# Side-chain swaps in a minibinder against SigW

The target is the ECF RNA polymerase sigma factor SigW from Pelotomaculum.

Target sequence: MGNKSDQYITLEMISRICSGDITAYEEFVREQWAAAVRTCWLVLRNEYDAEEAAQNAFINLYKCRSQLKDPNKFRVWFYQILLNAARQQWSRRPNTASVPDMEVMDPADKIDQTETRIAVREAMLNLGKQERIALVLRYFCDLTDREAAIVAGWCLGTYKWRLAKARRRLVRKLKDDGQTLKEQFIKE

Starting binder sequence: MKKKWTRKDFEGFKEFREAVKSGKVSLEDKADVLLSLALHGQLSNLTKEEEEDFKEILDEIEDF

The two are predicted to dock like this:
């Protein structure tokens, strides 16, 4: 099982990025591009805006690479950059731009999706922005409650409250879609 | 025994429900792992028995 995938990134790679090693930076971008775009897409619900936000986040990572003092905080620091880029993209929209693009697919999930995942993703996309942020940080960025609160700029209690609210809505959707799937199966 | 369970501890729902049946998964971890599996598309092709267990876990976490 000796997989190094249990760690987000090694401290050696972080030190290389922060000291200006362009090869380490480019490898990080290549490895994380799809996940970064997906993170932004789940917040913004627009593929074009998500790609632009992710691109801006990596540019800012490079520009600010010497500001990180503690390499152990790299993951939280990078997600702060990424979420800030997504928020900046969101704030540039007209008010009507908050409505999601219909039929936009999660970039990571292009092939042969199950109806259960589709239904849950639709429920997530119909949540408010703050609830989406809470879910994304927990389940797609794999952050702890404390890390996610730091990234979002919320106190821990607010993060926990928003996550709990989002979870309840997702659980209800999963229960409702179980009924719909059975009805579809019966008609066939 | 005090292990925090995450989605990455399981290949899929079958392994997760076996852990749940052992009584070693906290309610918080049940909610966390089930929703993570759902959001990552790992709840497809459940057997009838697995669907029943899935619904029981959903009922348990609905009030959490």
């Amino acid at each position: 099982m000796g997989n190094k995938s249990d760690q987000y990134i090694t401290l050696e790679m972080i030190s290389r990025i922060c000291s200006g090693d362009i090869t380490a930076y480019e490898e990080f971008v290549r490895e994380q591009w799809a996940a970064a775009v997906r993170t932004c897409w789940l917040v913004l619900r627009n593929e074009y805006d998500a790609e632009e936000a992710a691109q801006n986040a990596f540019i800012n990572l490079y520009k600010c690479r010497s500001q990180l003092k503690d390499p152990n905080k790299f993951r939280v620091w990078f997600y702060q950059i990424l979420l800030n880029a997504a928020r900046q993209q969101w704030s540039r929209r007209p008010n009507t731009a908050s409505v999601p693009d219909m039929e936009v697919m999660d970039p990571a999930d292009k092939i042969d999706q199950t109806e259960t995942r589709i239904a849950v993703r639709e429920a997530m996309l119909n949540l408010g922005k703050q609830e989406r942020i809470a879910l994304v940080l927990r389940y797609f960025c794999d952050l702890t409650d404390r890390e996610a609160a730091i990234v979002a700029g919320w106190c821990l209690g607010t993060y926990k409250w928003r996550l709990a609210k989002a979870r309840r809505r997702l659980v209800r959707k999963l229960k409702d879609d179980g009924q719909t799937l059975k009805e579809q199966f019966i008609k066939e | 025994m005090k292990k925090k369970w995450t989605r990455k501890d399981f290949e899929g729902f079958k392994e997760f429900r076996e852990a749940v049946k052992s009584g070693k998964v906290s309610l918080e971890d049940k909610a966390d792992v089930l929703l993570s599996l759902a959001l990552h598309g790992q709840l497809s092709n459940l057997t009838k028995e697995e669907e029943e267990d899935f619904k029981e876990i959903l009922d348990e976490i609905e009030d959490f």

All structures and effects on binding described here are computed predictions, not laboratory measurements.

## 1. Asp32Gln

Asp32Gln is predicted to be deleterious. In the starting design, Asp32 on the binder's second helix forms salt bridges with target Arg138 and Arg167, and both hydrogen-bonds to and packs against Tyr139. With the uncharged glutamine, the binder adopts a different pose, in which this residue only grazes target Gln55 and Ile59. The negative charge probably helps to position the binder. The starting sequence remains the working design.

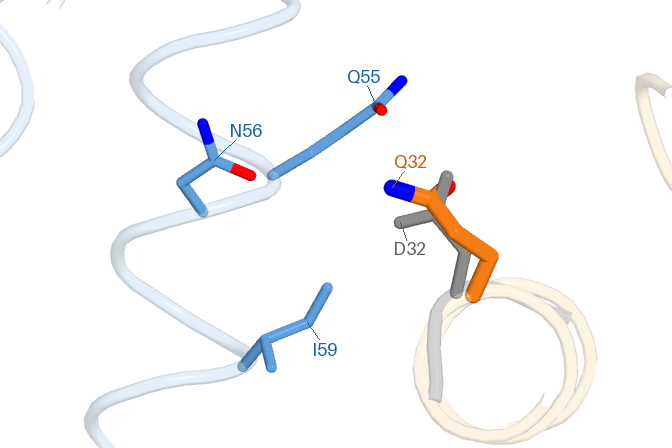
Asp32Gln near target Gln55, Asn56 and Ile59, with the old binder laid onto the new pose (old side chain gray, new one orange, target residues blue). Only one of the repeated predictions is pictured each time, with dashes for its possible hydrogen bonds; the text counts only contacts that most of the models share.

## 2. Asp32Glu

Asp32Glu ranks worse than the working design. Glutamate preserves the salt bridges to target Arg138 and Arg167 and the interactions with Tyr139, so the contacts do not explain the decline. The longer, more flexible side chain may fit less well. Asp32 stays.

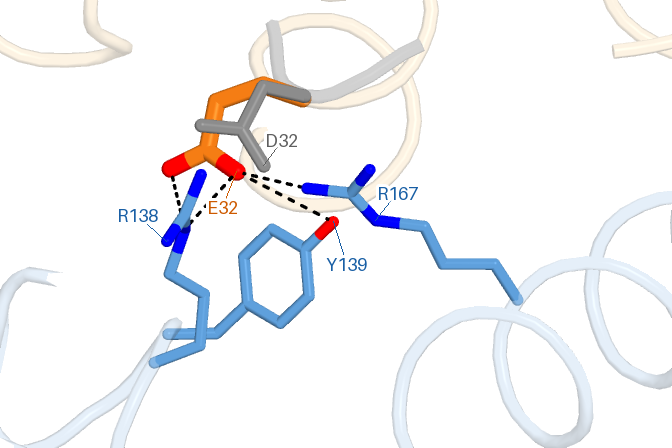
Asp32Glu with target Arg138, Tyr139 and Arg167.

## 3. Leu35Glu/Glu62Met

With Leu35Glu/Glu62Met, predicted binding is sharply reduced, and the binder cannot be placed reliably. Binder Leu35 normally rests against target Arg167, Leu170 and Val171, while Glu62, on the third helix, forms a salt bridge with target Lys175. The variant brings a charge to a largely nonpolar patch and removes an ion pair. Either could be responsible, and neither swap is kept.

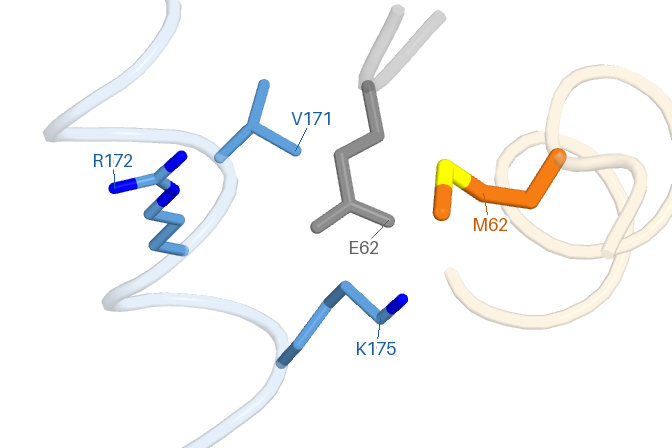
Glu62Met near target Val171, Arg172 and Lys175, with the variant laid onto the earlier design's pose.

## 4. Ala38Lys

Ala38Lys is computed to be unfavorable. Ala38, on the binder's second helix, packs against target Val120. Lysine keeps that contact and also reaches target Thr116 and Leu174, while binder Leu35 and Leu58 pick up further packing. The cost of placing a long, charged side chain among mostly nonpolar neighbors may outweigh these additions. Alanine is retained.

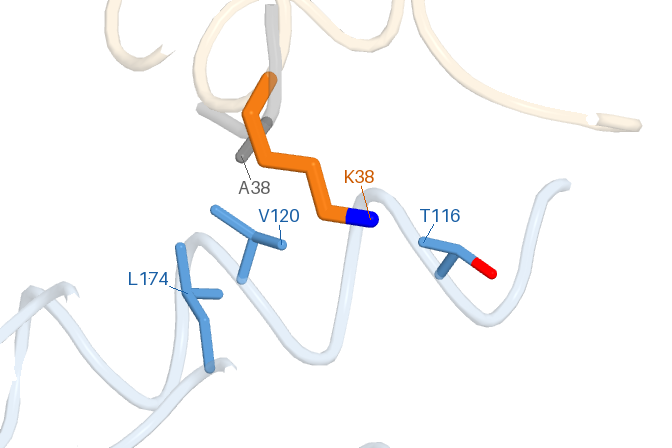
Ala38Lys with target Thr116, Val120 and Leu174.

## 5. Lys2Ser/Leu35Ile

Lys2Ser/Leu35Ile is predicted to be beneficial. Binder position 2 has no persistent target contact with either residue. Ile35 keeps leucine's contacts with target Arg167, Leu170 and Val171 and adds Tyr139, and binder Lys8 now packs against target Asp142. The branching of isoleucine may suit this hydrophobic patch, although the two swaps are not tested separately. Both enter the working design.

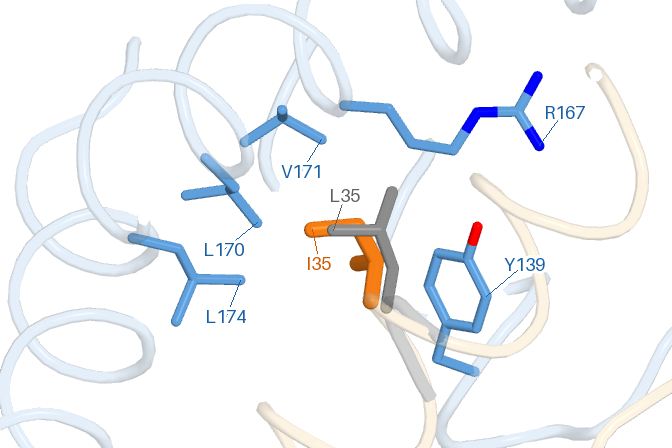
Leu35Ile with target Tyr139, Arg167, Leu170, Val171 and Leu174.

## 6. Arg17Ala

Arg17Ala ranks better. Position 17 lies on the binder's first helix, and neither residue makes a lasting contact with the target, so the interface offers no explanation. An indirect effect through the binder's fold or overall charge is possible. Ala17 is carried forward.

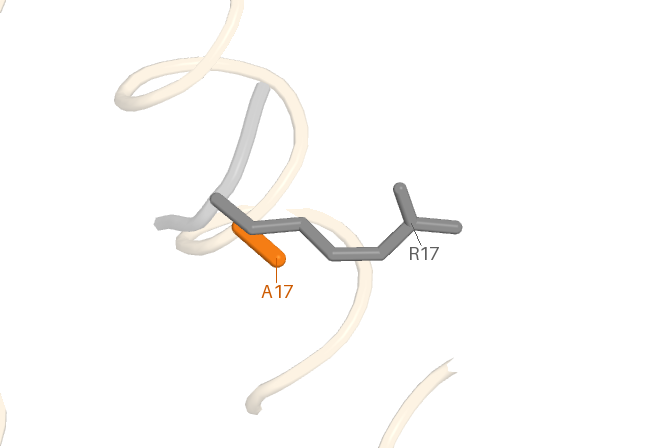
Arg17Ala, with no target residue close enough to be drawn.

## 7. Ile35Asp/Leu58Val

Ile35Asp/Leu58Val is predicted to be strongly deleterious and yields no dependable pose. Aspartate replaces the binder isoleucine that lies against target Tyr139, Arg167, Leu170 and Val171. Valine shortens a third-helix side chain that packs on target Leu174 and Lys175. As in variant 3, an acid at position 35 accompanies loss of the pose, suggesting that the site needs a nonpolar residue, though a second swap is present each time. Both swaps are discarded.

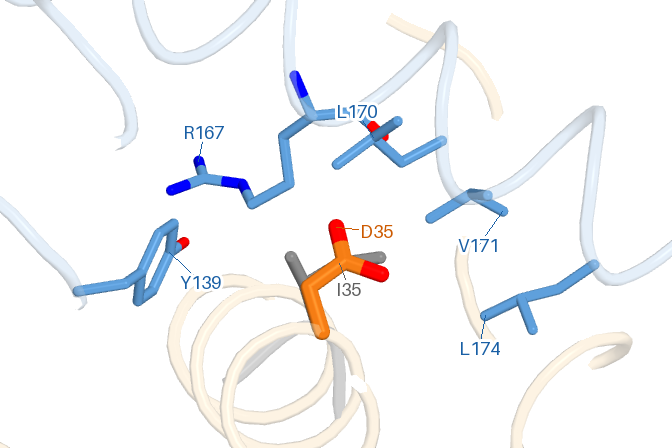
Ile35Asp near target Tyr139, Arg167, Leu170, Val171 and Leu174, with the variant laid onto the earlier design's pose.

## 8. Ser44Asp/Lys55Leu

Predicted binding is improved by Ser44Asp/Lys55Leu. In the binder loop after the second helix, Ser44 has no stable contact, whereas Asp44 packs against target Arg117 and makes a hydrogen bond involving the backbone with Thr114. On the third helix, Lys55 lies against the similarly charged target Lys182. Leucine keeps that packing and adds Gly178, plausibly relieving repulsion as well.

The pose shifts, bringing binder Leu39 to target Arg38 and Leu42 and away from Val120, and binder Asp32 loses its salt bridge to target Arg138. The gain cannot be assigned to one swap, and both join the working design.

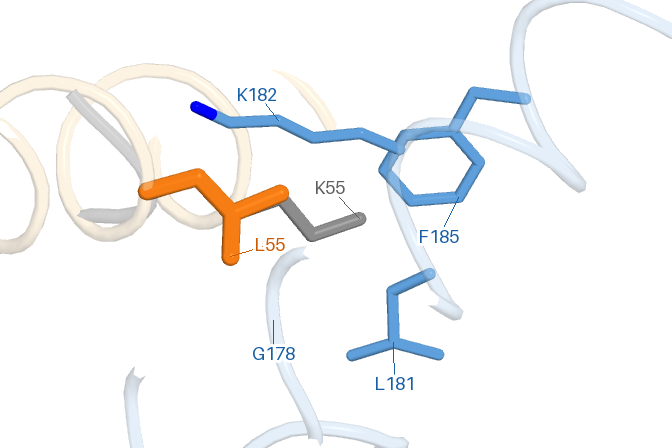
Lys55Leu with target Gly178, Leu181, Lys182 and Phe185, with the old binder laid onto the new pose.

## 9. Leu39Ile/Leu43Trp

Leu39Ile/Leu43Trp ranks far worse. Binder Leu39 sits in a hydrophobic pocket of target Leu42, Met124, Leu135, Val136, Tyr139 and Phe140. In the shifted pose, isoleucine reaches only Tyr139, Phe140 and Leu170, and the backbone hydrogen bond to target Arg38 is gone. In the binder loop, Leu43 merely brushes the target, and Trp43 packs on target Thr116, but neighboring Asp44 and Leu46 lose packing. Poorer filling of the pocket or the bulk of tryptophan could account for the result. Both leucines stay.

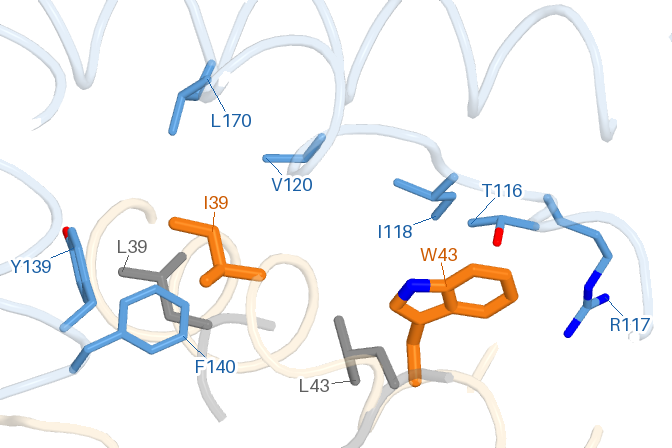
Leu39Ile/Leu43Trp with target Thr116, Arg117, Ile118, Val120, Tyr139, Phe140 and Leu170.

## 10. Ala31Arg/Glu51Phe

Ala31Arg/Glu51Phe is computed to be favorable. Glu51, on the binder's third helix, hydrogen-bonds to target Glu115 and Thr116. Phenylalanine trades these bonds for broad packing against target Thr116, Ile118, Gly178, Leu181, Lys182 and Phe185, a largely nonpolar surface suited to an aromatic ring. Binder Leu43 also gains a main-chain hydrogen bond with target Ile118.

On the second helix, Arg31 packs against target Arg167 despite their like charges, where alanine hardly reaches it. Binder Asp32 exchanges its salt bridge to Arg167 for one to Arg138. The ring's packing is a plausible source of the gain, but this variant does not isolate it. Both swaps are adopted.

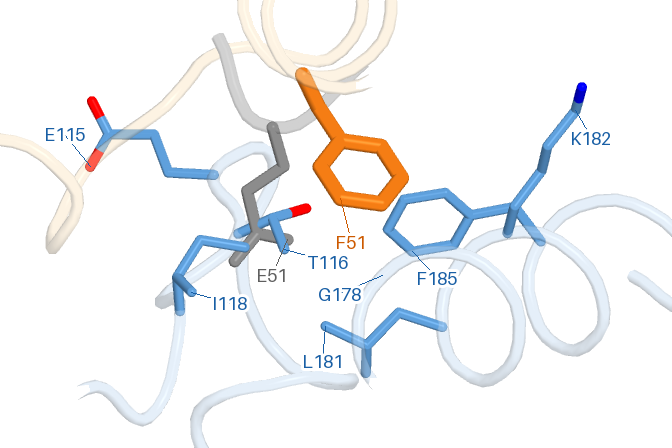
Glu51Phe with target Glu115, Thr116, Ile118, Gly178, Leu181, Lys182 and Phe185.

## 11. Asp32Glu/Gly41Ala

Asp32Glu/Gly41Ala greatly reduces predicted binding. Binder Glu32 reproduces aspartate's contacts with target Arg138 and Tyr139. In the loop, Gly41 lightly touches target Arg38, while Ala41 has no regular partner. Packing is also lost between binder Ile35 and target Leu170, and between binder Leu39 and target Leu42. Glutamate alone is unfavorable in variant 2, and alanine may add to the penalty by restricting the loop's backbone. The working design is unchanged.

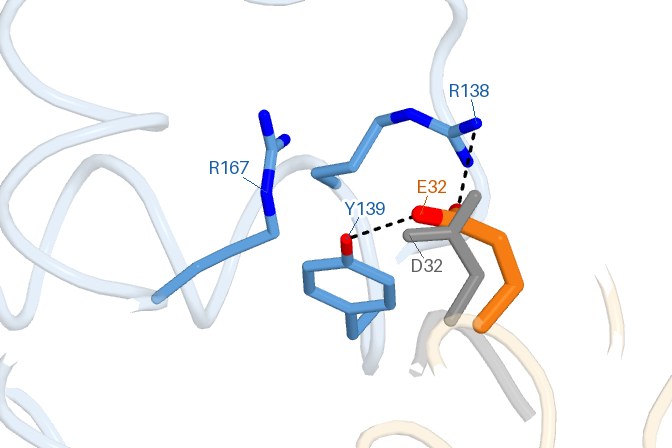
Asp32Glu with target Arg138, Tyr139 and Arg167.

## 12. Asn45Lys/Leu58Met

Asn45Lys/Leu58Met is predicted to be deleterious. Asn45 in the binder loop packs against target Glu115, but lysine forms no salt bridge there and only skims Thr116. Binder Met58 contacts target Leu174 and Lys175, as leucine does. The lost loop contact or methionine's greater flexibility may be the cause. Neither swap is retained.

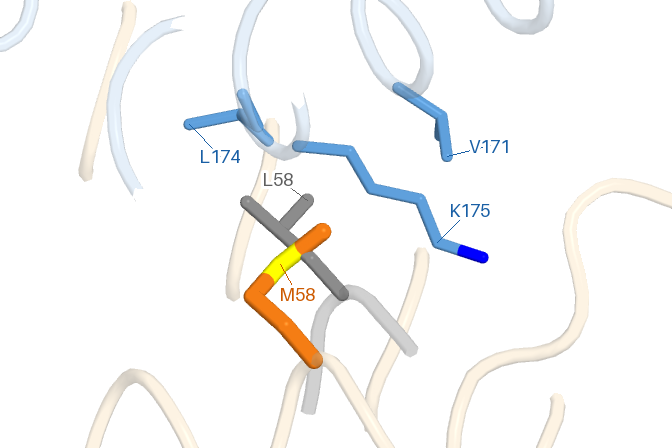
Leu58Met with target Val171, Leu174 and Lys175.

## 13. Asp9Tyr/Glu11Arg

Asp9Tyr/Glu11Arg ranks far worse. Both positions lie in the binder's N-terminal loop and have no consistent target contact before or after the swaps. The pose nevertheless moves, and binder Arg7 loses its salt bridge to target Asp142, while binder Arg31 and Ile35 lose packing on target Arg167 and Leu170, respectively. The effect appears indirect, perhaps through an altered loop conformation or a more positive net charge. Both acidic residues are kept.

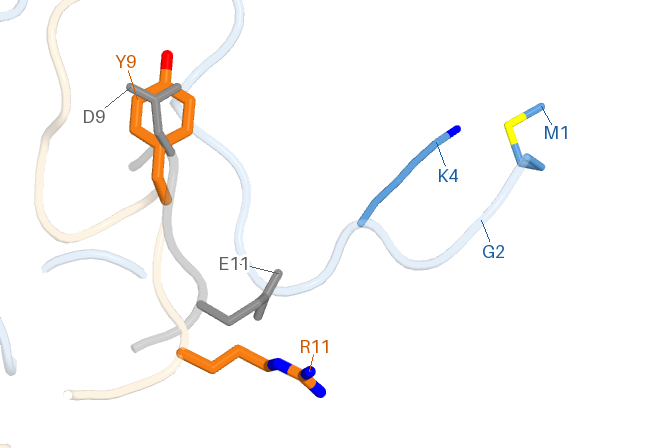
Asp9Tyr/Glu11Arg with target Met1, Gly2 and Lys4.

## 14. Arg31Ala/Ile35Leu

Arg31Ala/Ile35Leu, which restores two starting residues, is computed to be strongly unfavorable. Binder Ala31 gives up most of arginine's contact with target Arg167. Binder Leu35 holds on to target Tyr139, Arg167 and Leu170 but not Val171. As the pose shifts, hydrogen bonds from binder Ser36 to target Tyr139 and from binder Leu39 to target Arg38 disappear. The result supports Arg31 and Ile35 as a pair without showing which matters more, and both remain.

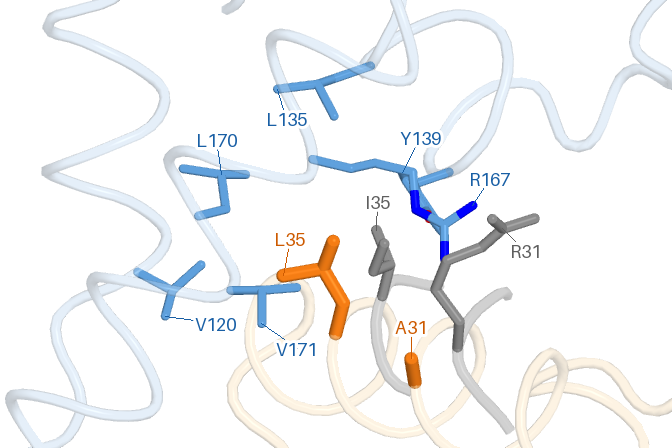
Arg31Ala/Ile35Leu with target Val120, Leu135, Tyr139, Arg167, Leu170 and Val171.

## 15. Asp59Ser

With Asp59Ser, predicted binding is substantially reduced. Asp59, on the binder's third helix, forms a salt bridge with target Lys175, whereas the short, neutral serine finds no steady partner. The pose changes, and binder Arg7 parts from target Asp142. This single swap suggests that the ion pair helps to anchor the third helix, even with binder Glu62 available to the same lysine. Asp59 stays.

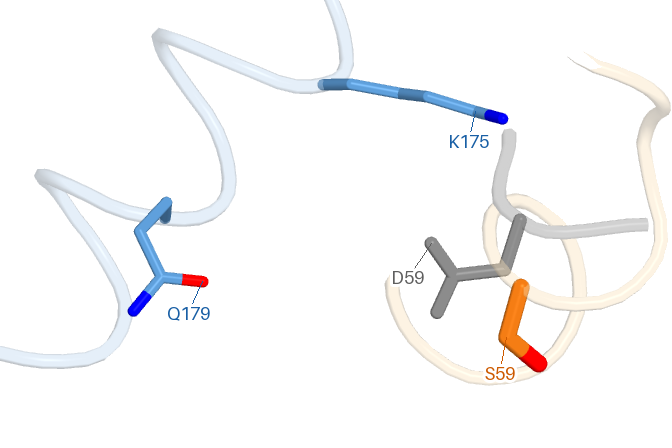
Asp59Ser with target Lys175 and Gln179.

## 16. Phe51Glu

Phe51Glu ranks worse. In a shifted pose, the binder's glutamate forms a salt bridge with target Arg117 and still touches Leu181, but the ring's packing on Thr116, Ile118, Gly178, Lys182 and Phe185 is lost. Because Arg31 is still present, this variant isolates a contribution from Phe51. Nonpolar coverage appears to be worth more here than the new ion pair, and phenylalanine is retained.

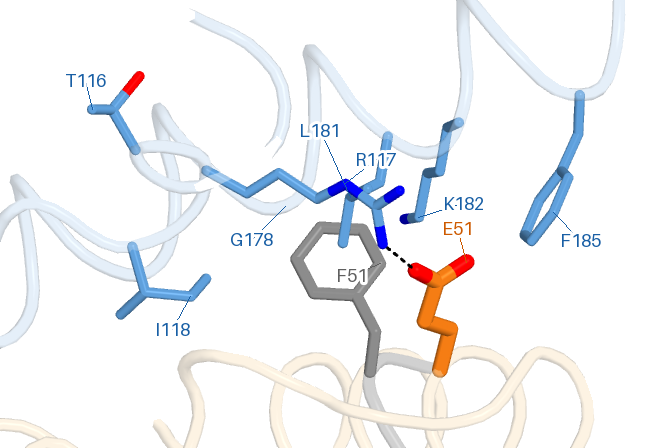
Phe51Glu with target Thr116, Arg117, Ile118, Gly178, Leu181, Lys182 and Phe185.

## 17. Asp44Phe/Phe64Leu

Asp44Phe/Phe64Leu is predicted to be about neutral. Binder Phe44 packs against target Arg117, as aspartate does, and binder Asn45 and Leu46 gain backbone hydrogen bonds with target Thr116. At the binder's C terminus, Phe64 has no sustained contact, and leucine comes only just within reach of target Arg168. Both positions seem tolerant, unless the swaps offset each other. Neither is adopted.

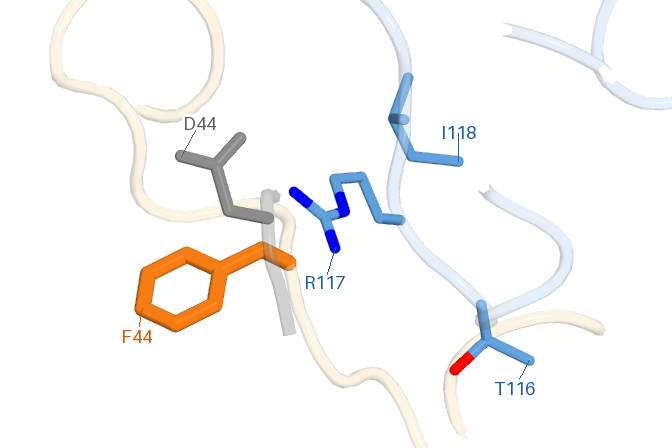
Asp44Phe with target Thr116, Arg117 and Ile118.

## The resulting design

The best design overall is variant 10, which carries Lys2Ser/Arg17Ala/Ala31Arg/Leu35Ile/Ser44Asp/Glu51Phe/Lys55Leu. It ranks far better than the starting design, and its interface is predicted with confidence.

Final binder sequence: MSKKWTRKDFEGFKEFAEAVKSGKVSLEDKRDVLISLALHGQLDNLTKEEFEDFLEILDEIEDF

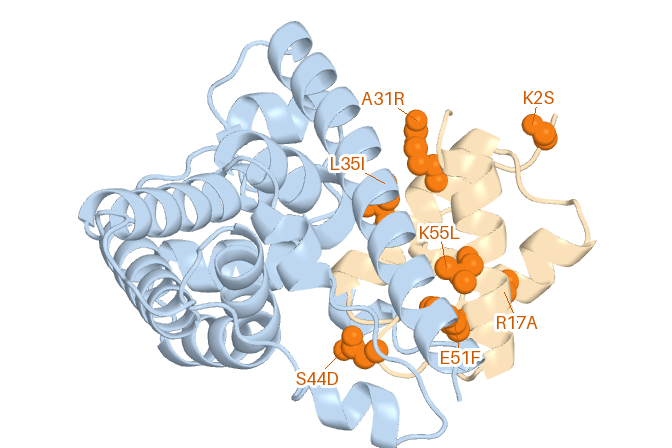
The whole final complex, with the target pale blue, the binder pale orange and the side chains that differ from the start shown as orange spheres.

## What SigW wants from a binder

The predictions favor a hydrophobic interface built on the binder's second and third helices. On the second, Ile35 covers target Tyr139, Arg167, Leu170 and Val171, the small Ala38 meets target Val120, and Leu39 fills the pocket around target Met124, Leu135 and Phe140. On the third, an aromatic ring at position 51 spans the surface from target Ile118 to Phe185, with Leu55 against target Gly178 and Lys182 and Leu58 against target Leu174. The connecting loop pairs its backbone with target Thr116 and Ile118.

The favored charges are specific: aspartate at binder position 32 for target Arg138, and an acid at 59 for target Lys175, which binder Glu62 also engages. Binder Arg31 is favored together with Ile35, despite lying next to target Arg167.

The predictions argue against glutamine or glutamate at binder position 32, lysine at 38, glutamate at 51 and serine at 59. On the weaker evidence of paired swaps, they also discourage acids at 35 and changes to Leu39, Gly41, Leu43, Asn45 or Leu58. Binder positions without target contacts also need care, since swaps at 17 and at 9 and 11 move predicted binding in opposite directions.